# Substitutions in a minibinder against a Streptomyces YciI family protein

The target is a YciI family protein from Streptomyces.

Target sequence: MKYLLMLHMDPAAWDTLADAAREELVQKHRAVHQTVAEAGELIAAHTLAHVSLSTVVRVRDGAVSLRDGPLLTSSIQLSGLYLIDCETVERAQELAALLSEARMPGLGIEVWPIMLPSGTER

Starting binder sequence: GVEEIKRRFVDTIKETVELFNRYFKEHGIPKTAVLTVEGERMTVLANDGRSLVFDLNEIKDQDDAFAYTGYMMYSLYRLLLAN

Predicted structure:
């Protein structure tokens, strides 16, 4: 079954981390990425540019309107994702628990089961 | 190999810096940054004199490249937006 692990960061929380804690965050991401790749569970992993570089697209009265993102204003900002194929939601939750973001106050990892329409996979 | 992975990593960070520069110009913010590579040292220098230095030897495989790209996104935020 496919799961989306949604990564978020609060830049203020990042700023309070000591260099060793930032390096630990990096090493946890490396370890999870390697683990899912070696297990054949990794479909994709992406790091996103800072949310201020995103664009909100709307259509009003037939006209395209653009503004700076993100759509929802929050100190907790989308920063990346893992897309994995694993046997159980418990496996996905265990992998998420290894990441430093899961342990940072006010942060966490969202684990989303991915529901697919029948017959649309290529 | 490793050299292609490093090159793609550098290209990713360079593109991010260019996106920040475009954002600053479009919003009238008097900030700019330049990415340079000298040997294995990648430097992002902001026009206020602050800089971020990354040792490309940290990138030994694709797992490193993914993890350190995340690190660089937060580090660029601190360099370019937080101050």
């Amino acid at each position: 079954m496919k799961y989306l692990l949604m990564l978020h960061m609060d830049p203020a929380a990042w700023d309070t981390l000591a260099d060793a804690a930032r390096e630990e965050l990096v090493q946890k991401h490396r370890a999870v990425h390697q683990t899912v790749a070696e297990a054949g569970e990794l479909i994709a992993a992406h790091t996103l540019a800072h949310v201020s570089l995103s664009t909100v697209v709307r259509v009003r009265d037939g006209a395209v309107s653009l503004r700076d993102g993100p759509l929802l204003t929050s100190s907790i900002q989308l920063s990346g994702l893992y897309l994995i194929d694993c046997e159980t939601v418990e496996r996905a939750q265990e992998l998420a628990a290894l990441l430093s973001e899961a342990r940072m106050p006010g942060l966490g990892i969202e684990v989303w089961p991915i529901m697919l329409p029948s017959g649309t996979e290529r | 190999g490793v050299e292609e992975i490093k090159r793609r990593f550098v290209d990713t960070i360079k593109e991010t810096v260019e996106l920040f520069n475009r954002y600053f110009k479009e919003h009238g913010i008097p900030k700019t940054a330049v990415l340079t590579v000298e040997g294995e040292r990648m430097t992002v220098l902001a026009n206020d004199g602050r800089s971020l230095v990354f040792d490309l030897n940290e990138i030994k495989d694709q797992d490193d490249a993914f993890a350190y790209t995340g690190y660089m996104m937060y580090s660029l935020y601190r360099l370019l937006l937080a101050n």

All structures and binding outcomes described here come from computation, not from measurement.

## Round 1: methionine in place of Tyr74

With methionine in place of Tyr74, in the binder's second helix, the design ranks better than the start. The tyrosine lies against target Met9, Trp14 and Ser79; methionine keeps Met9 and Trp14 and exchanges Ser79 for Pro11. A flexible side chain without the tyrosine hydroxyl may suit this largely nonpolar patch. Elsewhere, binder Arg78 moves away from the like charge of target Arg22, while binder Glu58 approaches that of target Glu23. This variant becomes the parent, the design on which further substitutions are made and judged.

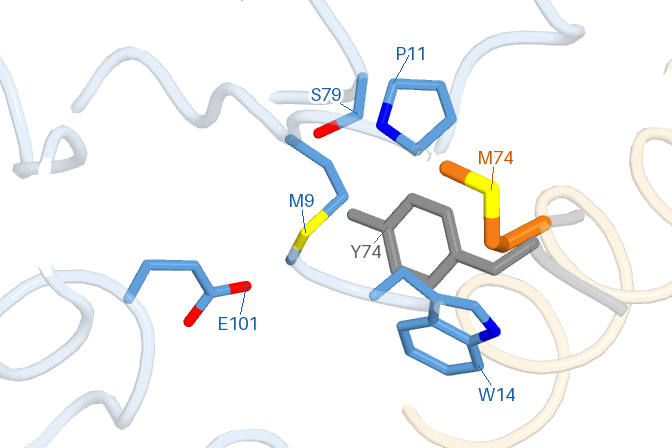
Methionine (orange) in place of binder Tyr74 (gray), with target Met9, Pro11, Trp14 and Ser79 in blue. These views use one predicted model apiece and draw its polar contacts as dashes; the text follows the consensus of the predictions, so the two can differ.

## Round 2: glutamine in place of Asp63

Glutamine in place of Asp63, early in the second helix, is predicted to weaken binding. The aspartate rests against target Arg30 and Gln34 and hydrogen bonds to His33. Glutamine still touches His33 and Gln34 but gives up the hydrogen bond and the Arg30 contact, and binder Met73 parts from target Thr47. The longer side chain probably places its polar end poorly. The parent is retained.

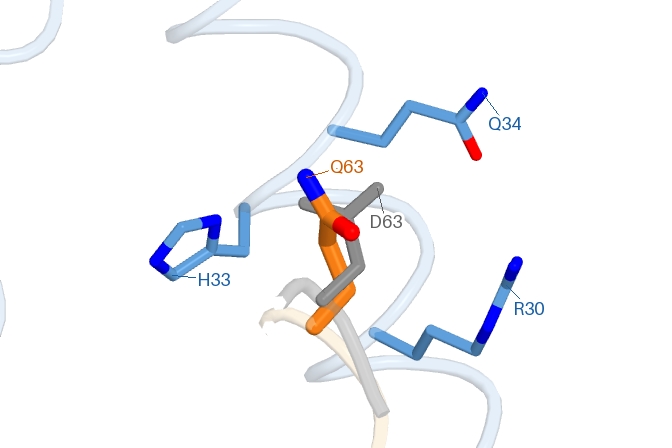
Glutamine in place of binder Asp63, beside target Arg30, His33 and Gln34.

## Round 3: serine in place of Asp63

Serine in place of Asp63 gives a predicted gain. It preserves the aspartate's contacts with target Arg30 and Gln34 and the hydrogen bond to His33, fits more closely against His33, and adds a hydrogen bond to the backbone of Gln34. A small hydroxyl side chain appears well matched to this close approach between binder and target helices. Ser63 is carried forward.

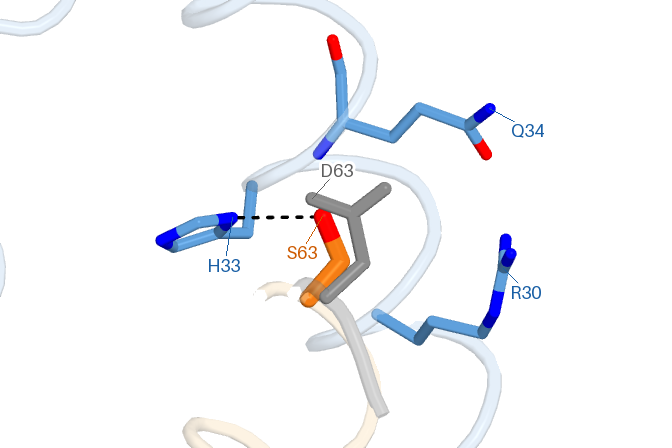
Serine in place of binder Asp63, with target Arg30, His33 and Gln34.

## Round 4: isoleucine in place of Ala67

Isoleucine in place of Ala67, in the second helix, ranks far worse than the parent. The alanine methyl group nestles among Val26, His29 and Arg30 on a target helix. The variant cannot be placed reliably on the target, so its contacts are unknown, but a likely explanation is that the site has no room for a larger side chain. Ala67 stays.

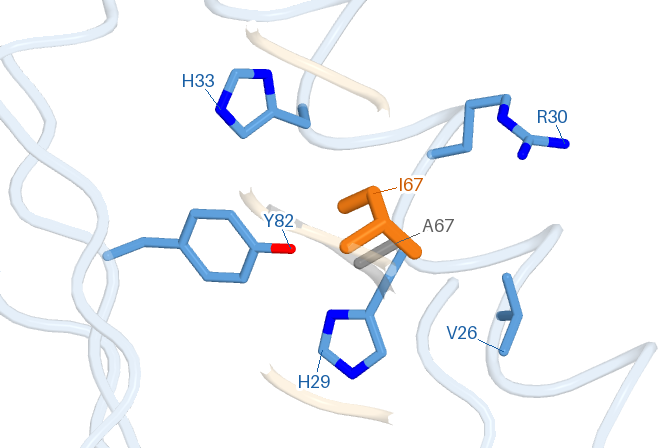
Isoleucine in place of binder Ala67, with target Val26, His29, Arg30, His33 and Tyr82.

## Round 5: lysine in place of Glu58 and glutamate in place of Ser75

Together, lysine in place of Glu58 and glutamate in place of Ser75 are predicted to stabilize the complex. In a binder loop, Glu58 holds a negative charge near target Glu23; lysine removes that pairing, though it only grazes Glu23. In the second helix, Ser75 scarcely reaches target Trp14, whereas glutamate hydrogen bonds to it, presumably through the indole NH. Binder Tyr68 also settles against target Glu23. Relief of repulsion and the new hydrogen bond could each contribute, and their effects cannot be separated. Both substitutions enter the parent.

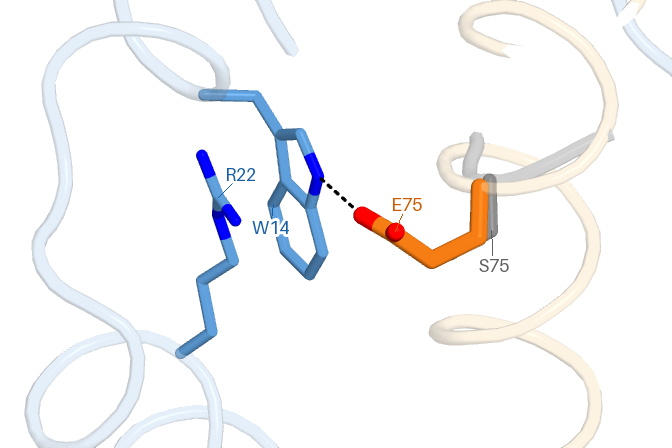
Glutamate in place of binder Ser75, near target Trp14 and Arg22.

## Round 6: threonine in place of Ile13

Threonine in place of Ile13 leaves predicted binding about the same. Neither residue makes a lasting contact with the target from this position in the first helix, which is consistent with the neutral result. The parent keeps Ile13.

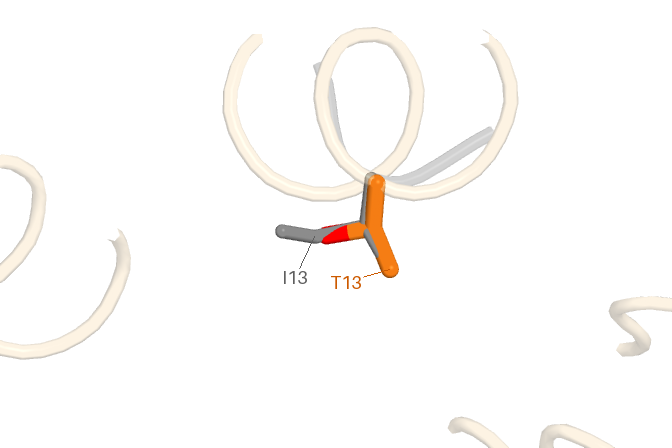
Threonine in place of binder Ile13, with no target residue near enough to be shown.

## Round 7: tyrosine in place of Phe20

Predicted binding is stronger with tyrosine in place of Phe20, in the first helix. Both rings lean on target Leu53, so the nonpolar contact survives the addition of a hydroxyl. No new interaction appears, and the contacts do not explain the gain. Tyr20 is carried forward.

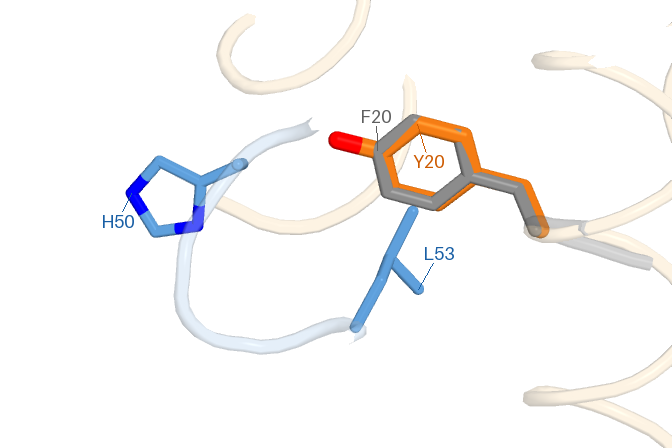
Tyrosine in place of binder Phe20, near target His50 and Leu53.

## Round 8: glutamine in place of Met74

Glutamine in place of Met74 ranks about level with the parent. It holds on to target Met9 and Trp14 but loses the methionine's contact with Pro11. The site thus seems to tolerate a polar side chain of similar length, and the Pro11 contact appears dispensable. Met74 remains.

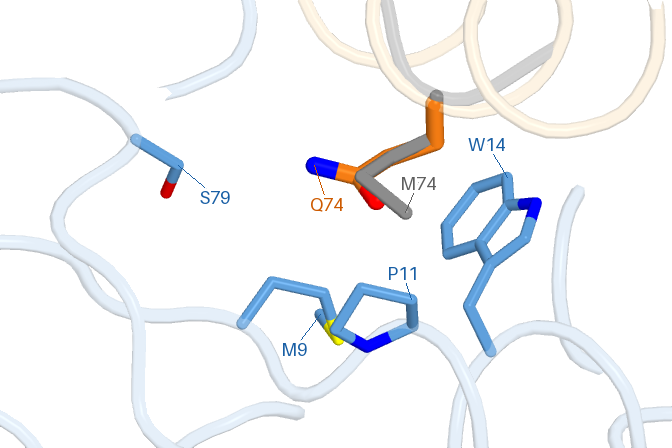
Glutamine in place of binder Met74, with target Met9, Pro11, Trp14 and Ser79.

## Round 9: glutamine in place of Glu40

Glutamine in place of Glu40 brings neither a predicted gain nor a loss. This loop position has no persistent contact with the target before or after, so its charge probably matters little to the interface. The substitution is not kept.

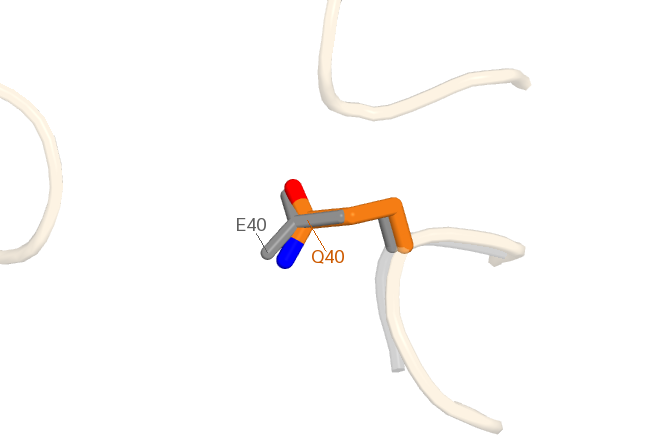
Glutamine in place of binder Glu40, with no target residue close enough to draw.

## Round 10: glutamate in place of Ser63 and glutamine in place of Gly70

Combining glutamate in place of Ser63 with glutamine in place of Gly70 is predicted to destabilize the complex. Glutamate stays in contact with target Arg30, His33 and Gln34 but lacks the serine's hydrogen bonds. Midway along the second helix, where glycine only brushes target Thr47, glutamine lies against Thr47 and His29 and hydrogen bonds to the latter. Binder Asp64 also loses its close fit against target Arg30, as does binder Met73 against target Thr47. The missing hydrogen bonds are a plausible cause, although this round alone cannot assign the loss to either substitution. Neither is kept.

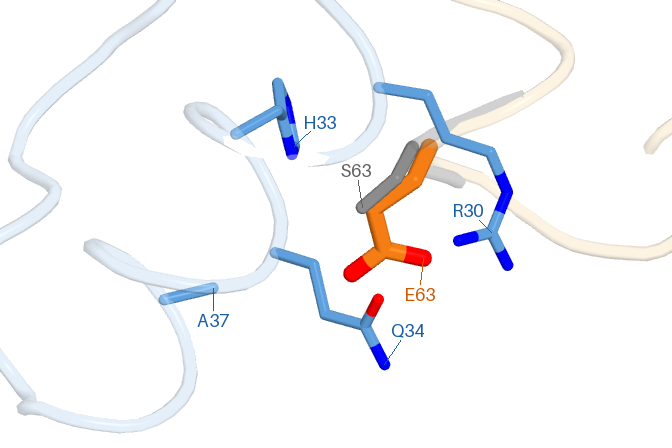
Glutamate in place of binder Ser63, with target Arg30, His33, Gln34 and Ala37.

## Round 11: proline in place of Met74

Proline in place of Met74 causes a large predicted loss. Methionine covers target Met9, Pro11 and Trp14, whereas the proline variant yields no trustworthy model of the complex. Proline lacks the backbone NH needed for helical hydrogen bonding, so it probably distorts the second helix. The parent is unchanged.

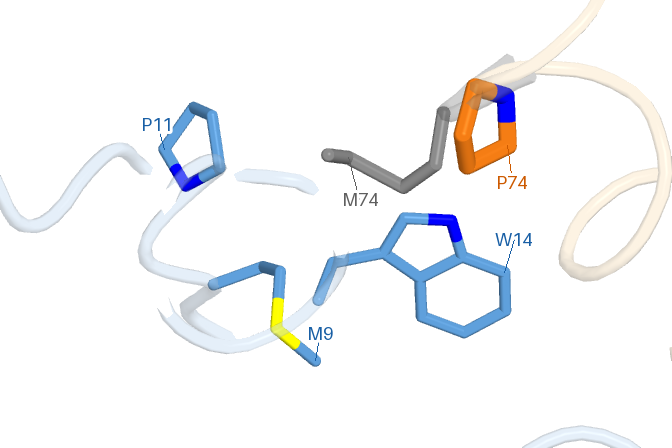
Proline in place of binder Met74, with target Met9, Pro11 and Trp14.

## Round 12: tyrosine in place of Ala67

Predicted binding is far weaker with tyrosine in place of Ala67. The ring keeps target His29 and Arg30, loses Val26, and extends to hydrogen bond with His33 and Tyr82. Meanwhile, binder Ser63 loses its snug fit against target Arg30 and His33 and its bond to the Gln34 backbone. New salt bridges, from binder Lys58 to target Glu23 and from binder Glu75 to target Arg22, do not compensate. The bulky ring seems to gain its contacts by disturbing the surrounding fit, and it is discarded.

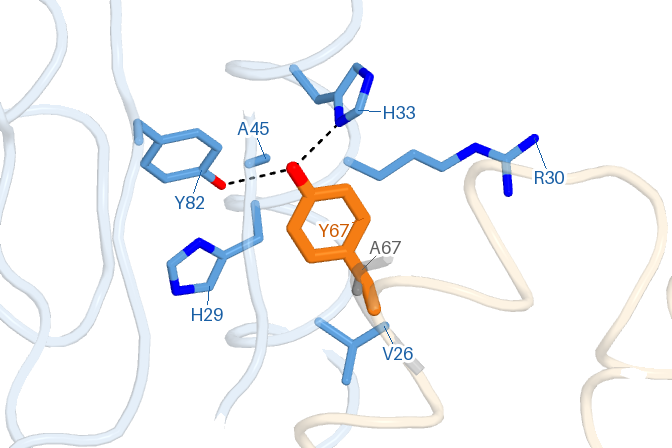
Tyrosine in place of binder Ala67, among target Val26, His29, Arg30, His33 and Tyr82.

## Round 13: phenylalanine in place of Met74 and glutamine in place of Asn83

With phenylalanine in place of Met74 and glutamine in place of Asn83, the design ranks about the same as the parent. Phenylalanine retains target Met9 and Trp14 and trades Pro11 for Ser79, while binder Asp64 sits less closely against target Arg30. Position 83, the binder's last, has no stable target contact in either form.

Phenylalanine touches the same residues as the original Tyr74, which hints that the tyrosine's drawback is its hydroxyl more than its ring. The second substitution and the different parent make that inference tentative. Neither change is carried forward.

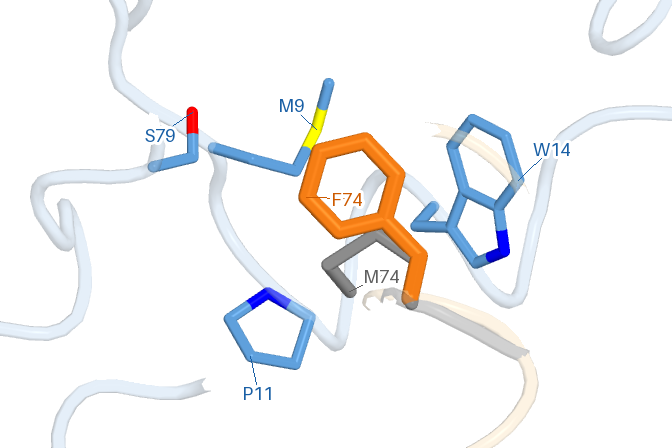
Phenylalanine in place of binder Met74, with target Met9, Pro11, Trp14 and Ser79.

## Round 14: tyrosine in place of Glu75

Tyrosine in place of Glu75 ranks worse. The glutamate's hydrogen bond to target Trp14 gives way to ring contact with Trp14 and a hydrogen bond to target Arg22. Binder Arg78 moves away from the like charge of Arg22, but binder Tyr71 loses its own contact with Trp14. The new ring may compete with Tyr71 while sacrificing a useful polar interaction. Glu75 stays.

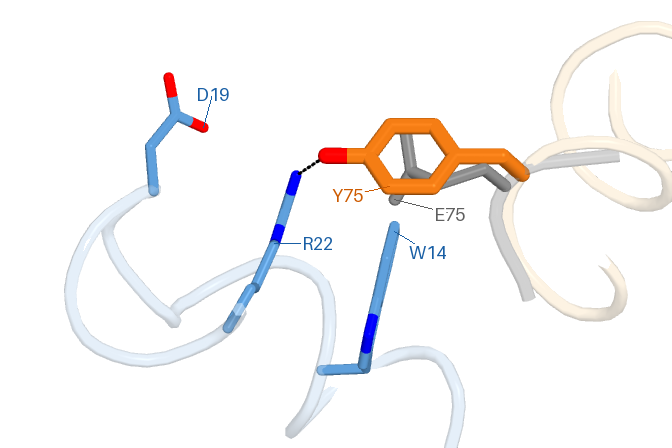
Tyrosine in place of binder Glu75, near target Trp14, Asp19 and Arg22.

## Round 15: glutamate in place of Gln62

Predicted binding is essentially unchanged by glutamate in place of Gln62. At the start of the second helix, both side chains only skim target His33, and the added charge finds no evident partner. The parent keeps Gln62.

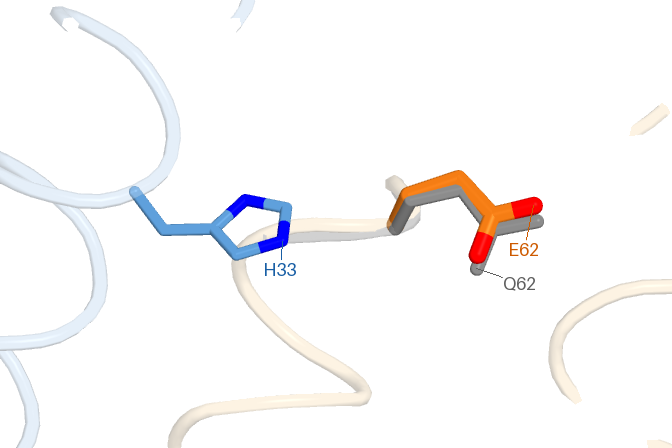
Glutamate in place of binder Gln62, near target His33.

## Round 16: glutamate in place of Ala67

Glutamate in place of Ala67 is predicted to weaken binding greatly. Like tyrosine, it keeps target His29 and Arg30, loses Val26, and hydrogen bonds to His33 and Tyr82. Binder Ser63 loses its contacts with target Arg30 and His33, including the hydrogen bond to the histidine. A salt bridge from binder Lys58 to target Glu23 and a contact from binder Phe66 to target Thr47 do not offset this. Since aliphatic, aromatic and acidic replacements all rank far worse, size is the likeliest shared problem. Ala67 is retained.

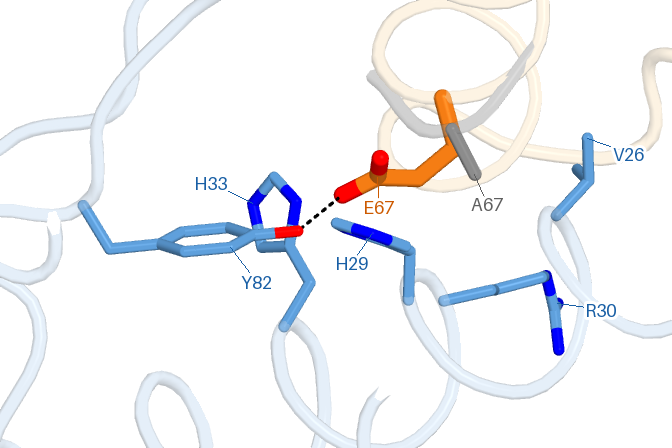
Glutamate in place of binder Ala67, among target Val26, His29, Arg30, His33 and Tyr82.

## Round 17: glutamine in place of Gly70

On its own, glutamine in place of Gly70 ranks about even with the parent. It again replaces a marginal contact with target Thr47 by fuller contact with Thr47 and His29 and a hydrogen bond to His29. The cost of immobilizing and desolvating the side chain may cancel these additions. The result points to Glu63, alone or through the combination, as the source of the predicted loss in round 10. Gly70 remains.

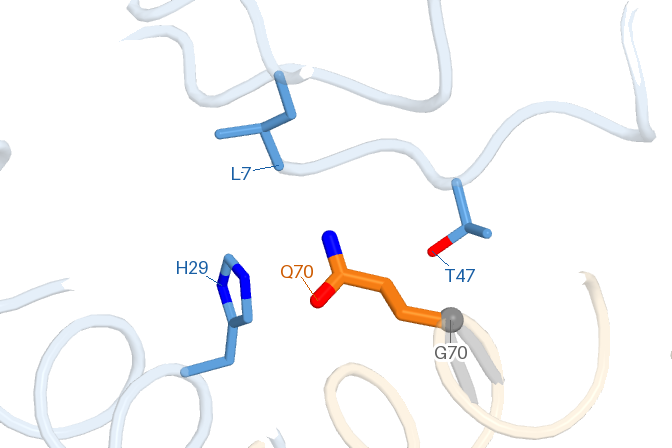
Glutamine in place of binder Gly70, with target Leu7, His29 and Thr47.

## Round 18: threonine in place of Ser63

Threonine in place of Ser63 produces a predicted loss. It still touches target Arg30 and His33 but leaves Gln34 and makes none of the serine's hydrogen bonds. Binder Ala67 also parts from target His29, although binder Lys58 gains a salt bridge to target Glu23. The extra methyl group probably keeps the hydroxyl from taking up the serine's position. Ser63 stays.

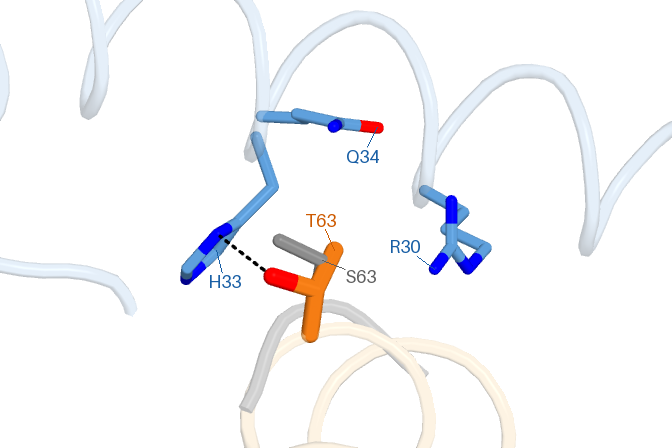
Threonine in place of binder Ser63, beside target Arg30, His33 and Gln34.

## The final design

The best design is the parent established in round 7, which ranks far better than the start and has a confidently predicted interface. It differs from the start by Tyr20, Lys58, Ser63, Met74 and Glu75.

Final binder sequence: GVEEIKRRFVDTIKETVELYNRYFKEHGIPKTAVLTVEGERMTVLANDGRSLVFDLNKIKDQSDAFAYTGYMMMELYRLLLAN

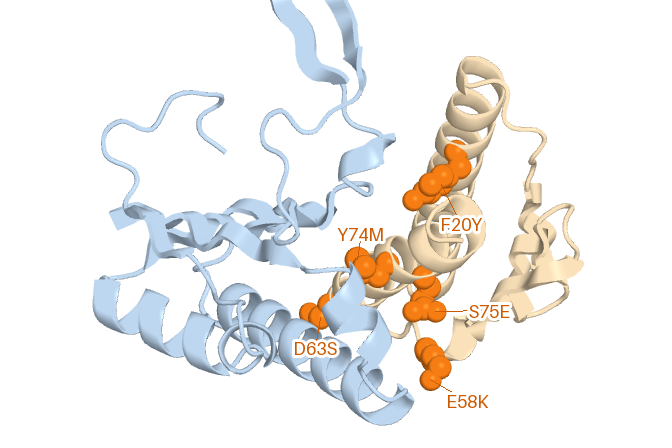
The final complex, with the target in pale blue, the binder in pale orange and the side chains that differ from the start as orange spheres.

## What the target wants from a binder

The modelled interface rests mainly on the binder's second helix. At one end, binder Asp61 and Asp64 form salt bridges with target Arg30, and binder Phe66 lies against target His33, Ala45, His46 and Tyr82. Further along, binder Tyr68 hydrogen bonds to target Glu23 and Gln27, binder Tyr71 covers target Trp14, Arg22 and Val26, and binder Arg78 pairs with target Asp15. From the first helix, Tyr20 and Tyr23 meet target Leu53. Of these positions only 20 is varied, so the importance of the others is inferred from contacts alone.

The predictions favor small side chains facing the target helix around Arg30: alanine at binder position 67 and serine at 63, where it hydrogen bonds to target His33 and the Gln34 backbone. Near target Met9 and Trp14, they favor methionine over tyrosine at 74, with glutamine and apparently phenylalanine tolerated. They also favor tyrosine over phenylalanine at 20 and, as a pair, lysine at 58 near target Glu23 with a hydrogen-bonding glutamate at 75 beside target Trp14. The substitutions tried at 13, 40, 62, 70 and 83 show little effect.

The predictions disfavor larger residues at 67, longer or branched ones at 63, proline at 74 and tyrosine at 75. Added hydrogen bonds and salt bridges bring no predicted gain here when they come at the expense of the close fit around binder Ser63 and Ala67.